Student: The target is the cell division protein ZapA from Carnobacteriaceae: MSKGKIRYKTTIAGRPYTIIGARPEEHMRSVSKMVNEQMQQIESLSKGLDPERRAVLVAVNAVSDQIEMQIQLDAMQKKVAELEKKLQKDQESKINEEQIPE

The starting antibody Fv, with each chain numbered sequentially, is: VH: EVQLLQSGAELVRPGALVKLSCKASGFPLIFPHIHWVKQRPEQGLEWFGWIVIALGIGIYDPKFQGKASITADTSSNTAYLQLSSLTSEDTAVYYCAGSLGSYGNLYYWGQGTSVTVSS VL: DVLMTQTPLSLPVSLGDQASISCRSSQSLENVIGLNYLEWYLQKPGQSPKLLIYKASIRASGVPDRFSGSGSGTDFTLKISRVEAEDLGVYYCFQALKLPWTFGGGTKLEIK

The predicted pose of the binder on its target:
């Protein structure tokens, strides 16, 4: 059974939006706040960009950040696997030192 | 291999205009941000702004308005920093740096371009 | 602009010592989901800066594990557990949360 959808009302770059989805209100509040912060910062430092191009830049940045985060996640997963192998190897060596096989 | 190759040193007179270049190569299949950073002699680092060369879109610190302009040429994959009305305060090394995302992580740095403004 | 204050300005050490560098920001560097956008860079003499730490505590690729970063909000620390000659230079903290991005004033790590 899926939960009902919520209607989250927000203002992004001075314009009202209603976002309908299954995400919790707290999640939608965080997303809206982050989008607004990026739009505002770009507006203050990006003379001559119209609102559409500012929104495209925010979208490009968000996707680029997602890709960078995925690359870092993959690297960290690889490091965890490497450390787990090292830990197992150290435990095996400790057991062998306590036993004298023949 | 990622490379940022900067143009050569500049010795210029006060009031002149100079355009520094930063040619990017070897970045992966995402939209790298090319940043500009100033370092005056024996002083710290100061960030100016960034540009996404492929889109020709970027931002810069407005306190450098009238002094600095950041642009790009998509066909040559090159970012530019233009400095105008040069004074002794503009004597510095100017670095370009590259990131894969929009929130810092300046993994790649050019060698720096020394600009000397001499009366 | 977010002001970044580093202490000390100069840190004389002997090789093999621990070193600790502080960075404080005038505003929180924590975003709405709890990530801290604080970075550490090393500039060796005559070289370009190099990224050491990002997100306050994550080592960049190829950075030795004797470097560690910690802290959150407005108070951050870089530690070097055993200083080597190749670690000498100027360390900068950098915030990448609030535009314009800003560097700290630097901490020079040098031999006693």
């Amino acid at each position: 059974m899926s939960k009902g959808k919520i209607r989250y009302k927000t203002t992004i770059a001075g314009r009202p939006y209603t976002i309908i989805g299954a995400r919790p209100e707290e999640h939608m509040r965080s997303v809206s706040k982050m989008v607004n912060e990026q739009m505002q910062q770009i507006e203050s430092l990006s003379k001559g960009l119209d609102p559409e191009r500012r929104a495209v830049l925010v979208a490009v940045n968000a996707v680029s950040d997602q890709i960078e985060m995925q690359i870092q996640l993959d690297a960290m997963q690889k490091k965890v696997a490497e450390l787990e192998k090292k830990l197992q190897k150290d435990q095996e060596s400790k057991i062998n030192e306590e036993q004298i096989p023949e | 291999e990622v490379q940022l190759l900067q143009s050569g040193a500049e010795l210029v007179r006060p009031g002149a205009l100079v355009k520094l270049s930063c040619k990017a190569s070897g970045f992966p299949l995402i939209f790298p941000h090319i940043h500009w950073v100033k370092q005056r002699p024996e002083q710290g680092l100061e960030w100016f702004g960034w540009i996404v060369i492929a889109l020709g879109i970027g931002i810069y610190d407005p306190k450098f308005q009238g002094k600095a302009s950041i642009t790009a040429d998509t066909s040559s994959n090159t970012a530019y920093l233009q400095l105008s009305s040069l004074t002794s305060e503009d004597t510095a090394v100017y670095y370009c740096a590259g990131s894969l995302g929009s929130y810092g992580n300046l993994y790649y740095w050019g060698q720096g371009t020394s600009v000397t403004v001499s009366s | 602009d977010v002001l970044m204050t580093q202490t000390p300005l100069s840190l004389p050490v002997s090789l093999g010592d621990q070193a600790s560098i502080s960075c404080r920001s005038s505003q929180s560097l924590e975003n709405v989901i709890g990530l801290n956008y604080l970075e550490w860079y090393l500039q060796k003499p005559g070289q370009s800066p190099k990224l050491l730490i990002y997100k306050a505590s994550i080592r960049a690729s190829g950075v030795p594990d004797r470097f560690s970063g910690s802290g959150s909000g407005t108070d951050f620390t870089l530690k070097i557990s055993r200083v080597e000659a190749e670690d000498l230079g100027v360390y900068y903290c950098f915030q990448a949360l609030k535009l314009p991005w800003t560097f700290g004033g630097g901490t020079k790590l040098e031999i006693k």

Tutor: All structures here, and all verdicts on whether binding rises, falls or holds, are computed rather than measured.

Student: One mutant combines heavy Tyr103 to Arg, light Val32 to Ile and light Pro100 to Gln. Tyr103 hydrogen-bonds to target Gln38, Val32 rests against target Lys33 and Met34, and Pro100 has no steady contact. Up, down or flat?

Tutor: Up, in the prediction, so this becomes the reference. Ile32 also reaches target Ser30, Arg103 grazes target Gln38 and Asp65, and Gln100 brushes target Leu45. Light Tyr54 loses its hydrogen bond to target Gln72. Extra packing may help, but no mutation can be credited individually.

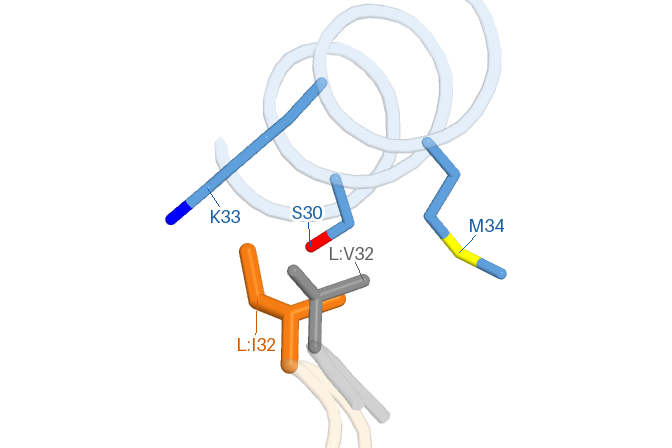
Light Val32 to Ile, old side chain gray and new orange, with target Ser30, Lys33 and Met34 in blue. These views use one predicted model apiece and draw its polar contacts as dashes; the text counts only contacts that most of the models share.

Student: Light Leu99 lies against target Gln41 and Leu45. If Leu99 to Thr were the only difference, would binding stay the same?

Tutor: No, it is predicted to decrease. Thr keeps both neighbors and hydrogen-bonds to Gln41, but that probably cannot replace leucine's larger nonpolar surface.

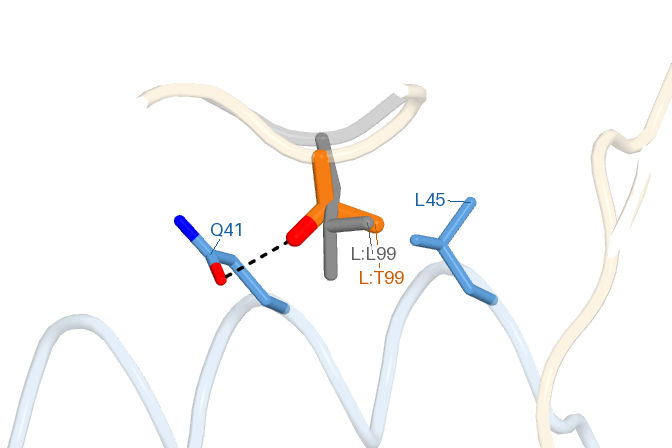
Light Leu99 to Thr, with target Gln41 and Leu45.

Student: Heavy Leu100, in CDR-H3, leans on target Glu68. Is binding better after Leu100 to His?

Tutor: Not better; about unchanged in the model, so Leu stays. His also meets Glu68, perhaps filling the space similarly.

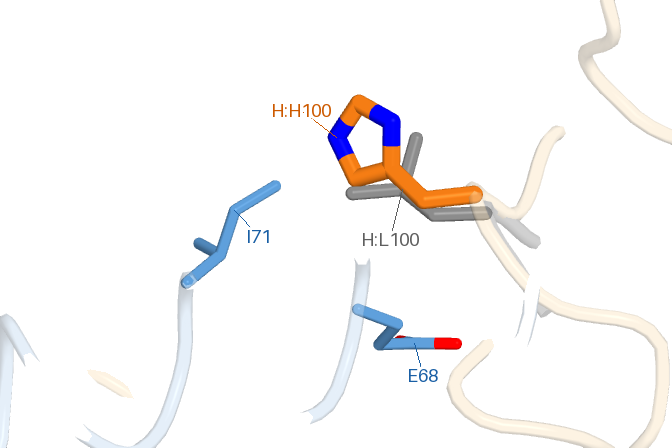
Heavy Leu100 to His, with target Glu68 and Ile71.

Student: Heavy Ser102 touches target Asn61 and hydrogen-bonds to target Asp65 through both backbone and side chain. Which way does Ser102 to Lys go?

Tutor: Sharply down, by prediction. No reliable bound arrangement emerges. Although its charge complements Asp65, lysine may be too long for this spot.

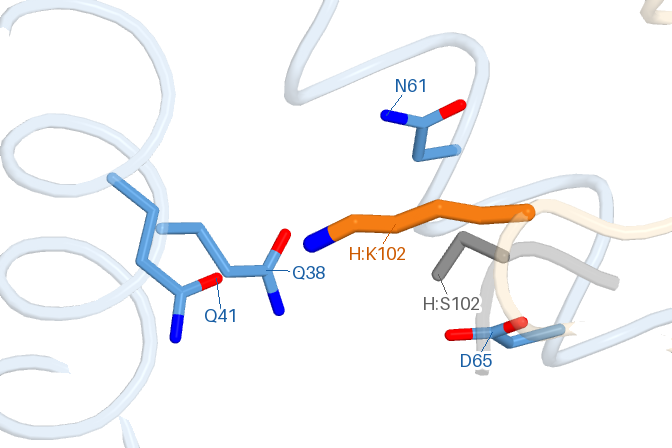
Heavy Ser102 to Lys, with target Gln38, Gln41, Asn61 and Asp65.

Student: Would heavy Ser102 to Asp, replacing that same partner of Asp65, preserve binding?

Tutor: No, computed binding falls steeply, again without a trustworthy placement. Asp may repel Asp65, but since both charges fare badly, losing the small hydroxyl side chain is the likelier common cause.

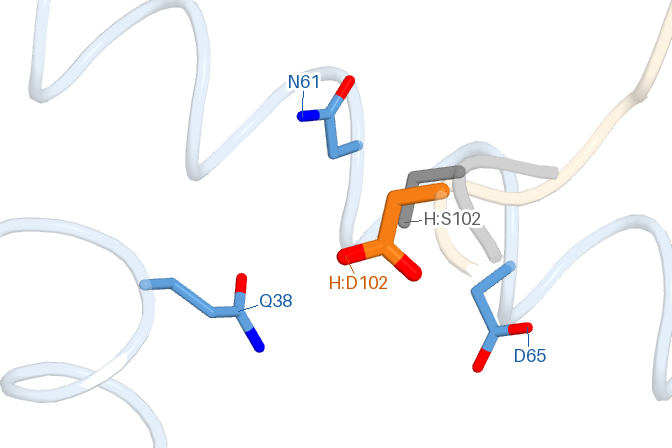
Heavy Ser102 to Asp, with target Gln38, Asn61 and Asp65.

Student: Take heavy Leu29 to Phe, His33 to Asn and Ile57 to Val together. On the target, Leu29 touches Ile67, His33 hydrogen-bonds to Asn61, and Ile57 covers Leu49, Arg53 and Leu57. Is binding better?

Tutor: It is predicted to be far worse, and the model cannot settle on a complex. Shortening His33 or Ile57 could weaken their contacts, but the effects cannot be separated.

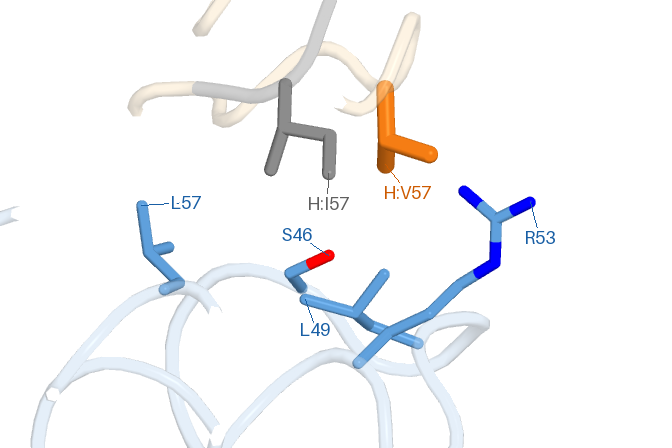
Heavy Ile57 to Val, with target Ser46, Leu49, Arg53 and Leu57.

Student: Light Tyr54, in the framework, sits against target Gln72. Up, down or flat for Tyr54 to Phe?

Tutor: Flat, as computed, and Tyr stays. Phe keeps the contact. The hydrogen bond is already absent in the reference, so the hydroxyl seems dispensable.

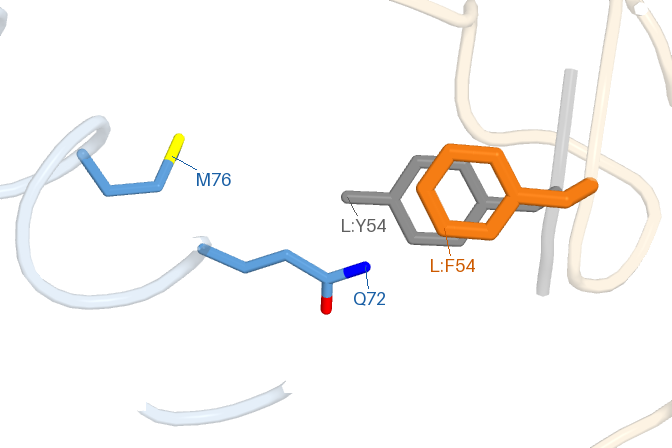
Light Tyr54 to Phe, with target Gln72 and Met76.

Student: Heavy Phe31, in CDR-H1, contacts target Val60. With only Phe31 to Arg, would binding remain the same?

Tutor: No, predicted binding increases, making this the reference. Arg has no steady target contact, while heavy Leu55 gains one with target Leu57. The neighboring loop may settle better, though the contacts don't establish why.

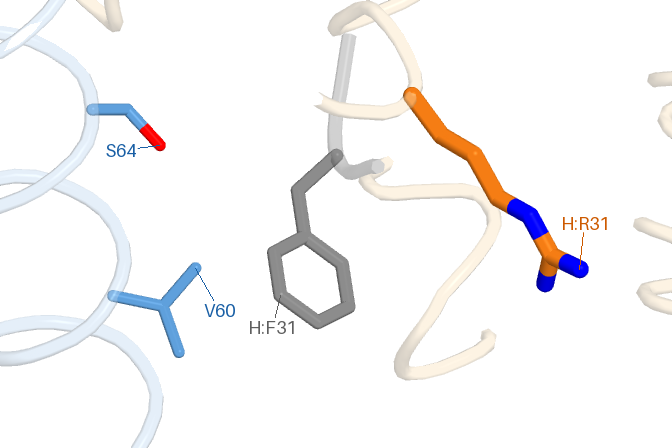
Heavy Phe31 to Arg, with target Val60 and Ser64.

Student: Heavy His33 hydrogen-bonds to target Asn61. Is binding better after His33 to Tyr?

Tutor: Not better; the prediction is about level, so His remains. Tyr touches and hydrogen-bonds to target Asn61 and Ser64, but heavy Leu55 loses target Leu57. Gain and loss may cancel.

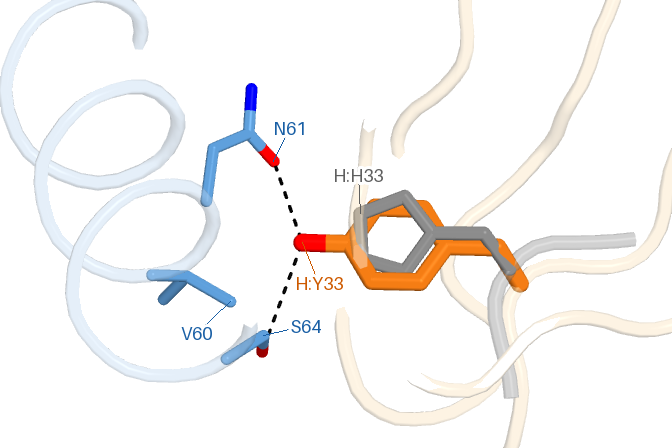
Heavy His33 to Tyr, with target Val60, Asn61 and Ser64.

Student: Heavy Val52, in CDR-H2, only skims target Leu57, Val60 and Asn61. How does Val52 to Ile affect binding?

Tutor: It goes far down in the prediction, with no dependable docking. Even a lightly touching residue may lack room for another methyl group.

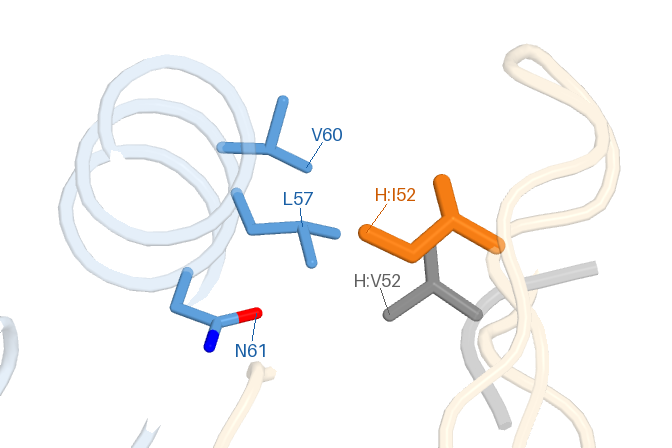
Heavy Val52 to Ile, with target Leu57, Val60 and Asn61.

Student: Back to heavy Leu100, against target Glu68. Would Leu100 to Ala leave binding the same?

Tutor: No, a large decrease is predicted. Ala loses Glu68 and just grazes target Ser64. Since His is tolerated, bulk seems to be what matters.

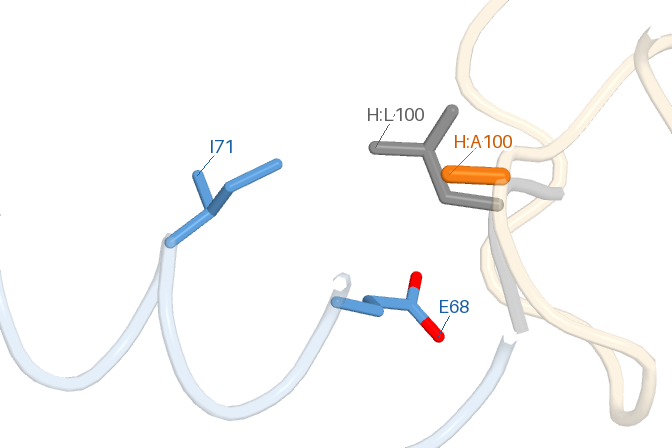
Heavy Leu100 to Ala, with target Glu68 and Ile71.

Student: Consider heavy Leu55 to Ala, heavy Ile57 to Val and light Leu99 to Thr. On the target, Leu55 meets Leu57 and Val60, Ile57 meets Leu49 and Leu57, and Leu99 meets Leu45 and Gln41, its backbone hydrogen-bonding to the latter. Better, or not?

Tutor: Much worse, by prediction, with no convincing complex. Each mutation trims nonpolar surface, a plausible cause, though only Thr99 has been seen to hurt alone.

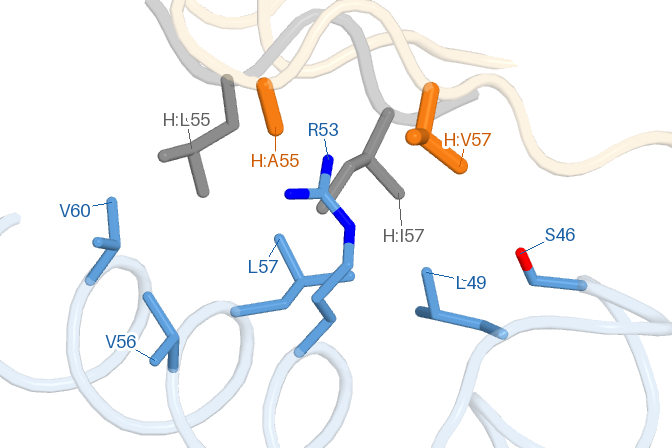
Heavy Ile57 to Val and Leu55 to Ala, overlaid on the reference pose, with target Leu49, Val56, Leu57 and Val60.

Student: What about heavy Ile30 to Glu, heavy Ile59 to Leu and light Leu99 to Asn? Ile30 touches target Ile67, Ile59 touches target Leu45, and Leu99 holds target Gln41 and Leu45. Up, down or flat?

Tutor: Steeply down, in the model, which finds no credible placement. Polar side chains may suit those nonpolar neighbors poorly, but the blame cannot be assigned.

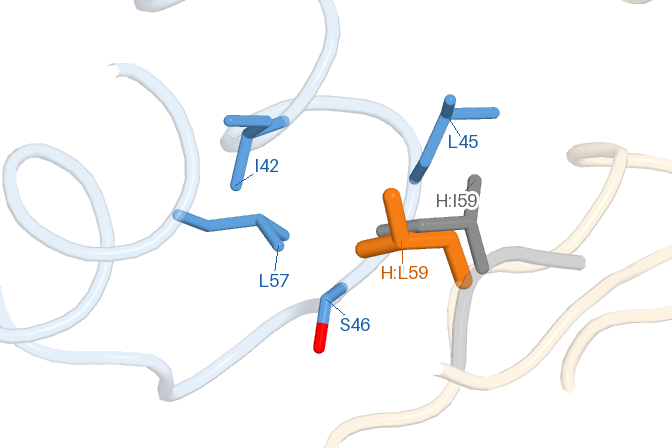
Heavy Ile59 to Leu, with target Ile42, Leu45, Ser46 and Leu57.

Student: Light Trp101, in CDR-L3, makes no steady target contact. Would binding hold level with Trp101 to Phe?

Tutor: No, it is expected to increase, and this becomes the reference. Phe has no steady contact either. However, the heavy Gly58 backbone now hydrogen-bonds to target Ser46, light Gln100 settles against target Leu45, and light Leu99 trades Leu45 for target Gln38. The smaller ring may let nearby loops seat differently.

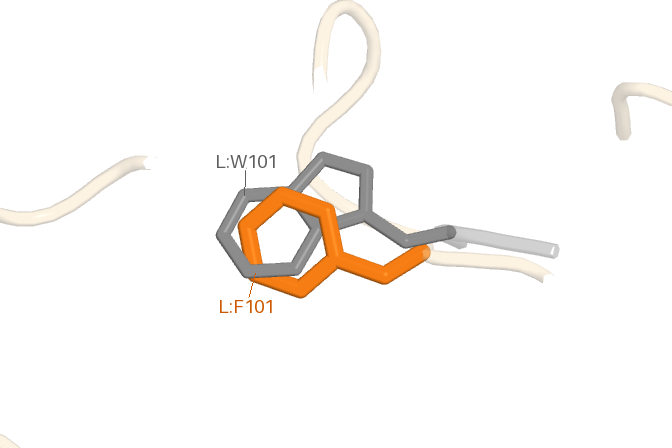
Light Trp101 to Phe, with no target residue near enough to draw.

Student: Now heavy Leu55 to Trp, heavy Leu100 to Ser and light Gln100 to Val. On the target, Leu55 covers Val56, Leu57 and Val60, Leu100 meets Glu68, and Gln100 meets Leu45. Is binding better?

Tutor: Predicted binding is far worse, and the placement is uncertain. Ser100 removes bulk as Ala did, and Trp55 could crowd the helix, but neither is isolated here.

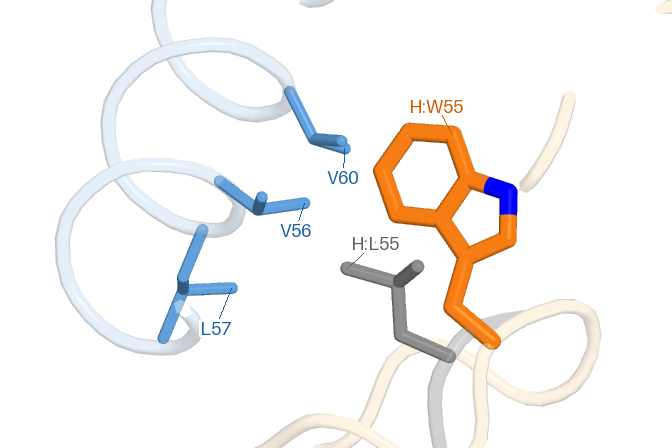
Heavy Leu55 to Trp, overlaid on the reference pose, with target Val56, Leu57 and Val60.

Student: Which way does light Gln100 to Phe go by itself, given that contact with target Leu45?

Tutor: Far down, as computed, with no reliable complex. Leu45 is nonpolar, but a rigid ring may not fit where flexible Gln does.

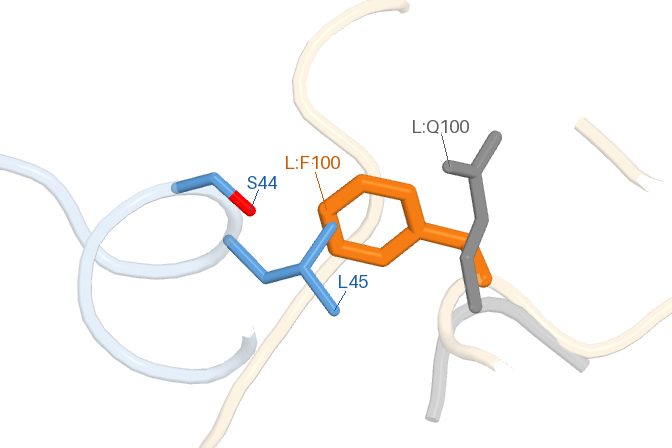
Light Gln100 to Phe, overlaid on the reference pose, with target Ser44 and Leu45.

Student: Heavy Ser102 still touches target Asn61 and hydrogen-bonds to target Asp65. Would Ser102 to Tyr keep binding the same?

Tutor: No, the predicted drop is large. Tyr touches both, keeps the backbone bond and hydrogen-bonds to target Gln38, but the side-chain bond to Asp65 disappears. Heavy Gly101 gains a backbone bond to target Glu68, heavy Ile59 swaps target Ile42 for Leu57, and light Leu99 loses Gln38. As with Lys and Asp, serine's compact fit seems hard to replace.

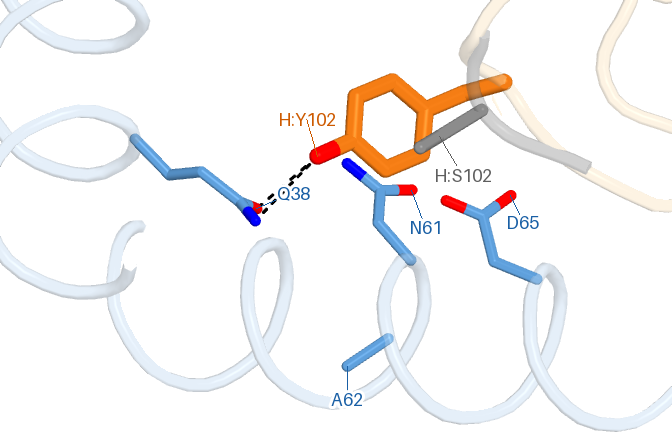
Heavy Ser102 to Tyr, with target Gln38, Asn61, Ala62 and Asp65.

Student: Which design comes out best?

Tutor: The one carrying heavy Phe31 to Arg and Tyr103 to Arg, with light Val32 to Ile, Pro100 to Gln and Trp101 to Phe. It is predicted to bind far better than the start, with moderate confidence in its interface: VH: EVQLLQSGAELVRPGALVKLSCKASGFPLIRPHIHWVKQRPEQGLEWFGWIVIALGIGIYDPKFQGKASITADTSSNTAYLQLSSLTSEDTAVYYCAGSLGSRGNLYYWGQGTSVTVSS VL: DVLMTQTPLSLPVSLGDQASISCRSSQSLENIIGLNYLEWYLQKPGQSPKLLIYKASIRASGVPDRFSGSGSGTDFTLKISRVEAEDLGVYYCFQALKLQFTFGGGTKLEIK

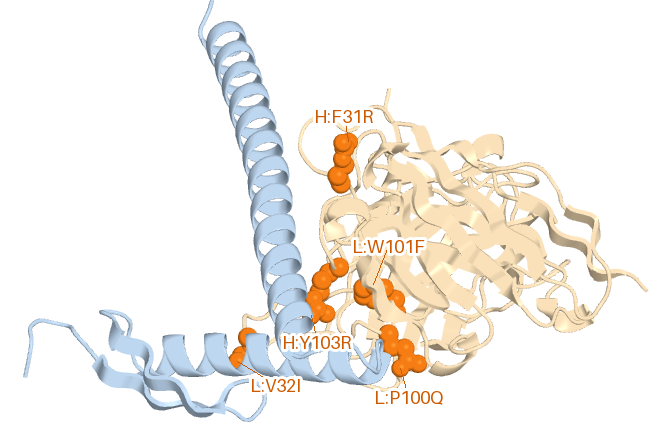
The final complex, target pale blue and binder pale orange, with side chains that differ from the start as orange spheres.

Student: What does this target want from a binder?

Tutor: The predictions favor nonpolar cover along its helices. Heavy Trp50, Leu55 and Ile57 gather around target Leu57. Heavy Ile59 and Pro62 and light Gln100 meet target Leu45, with backbone bonds from heavy Tyr60 and Gly58 to target Leu45 and Ser46. Light Leu99 lies against target Gln38, Gln41 and Ile42, light Ile32 against target Met34, and heavy Ile30 against target Ile67.

On the polar side, they favor small Ser at heavy 102 for target Asp65, and a hydrogen-bonding ring, His or Tyr, at heavy 33 for target Asn61. Target Glu68 takes a bond from heavy Asn105 and appears to need bulk at heavy 100. Arg at heavy 31 and Phe at light 101 are preferred without steady contacts of their own.

They argue against enlarging heavy Ser102 or Val52, shrinking heavy Leu100 or light Leu99, and placing Phe at light 100. An added hydrogen bond alone is no assurance of better predicted binding.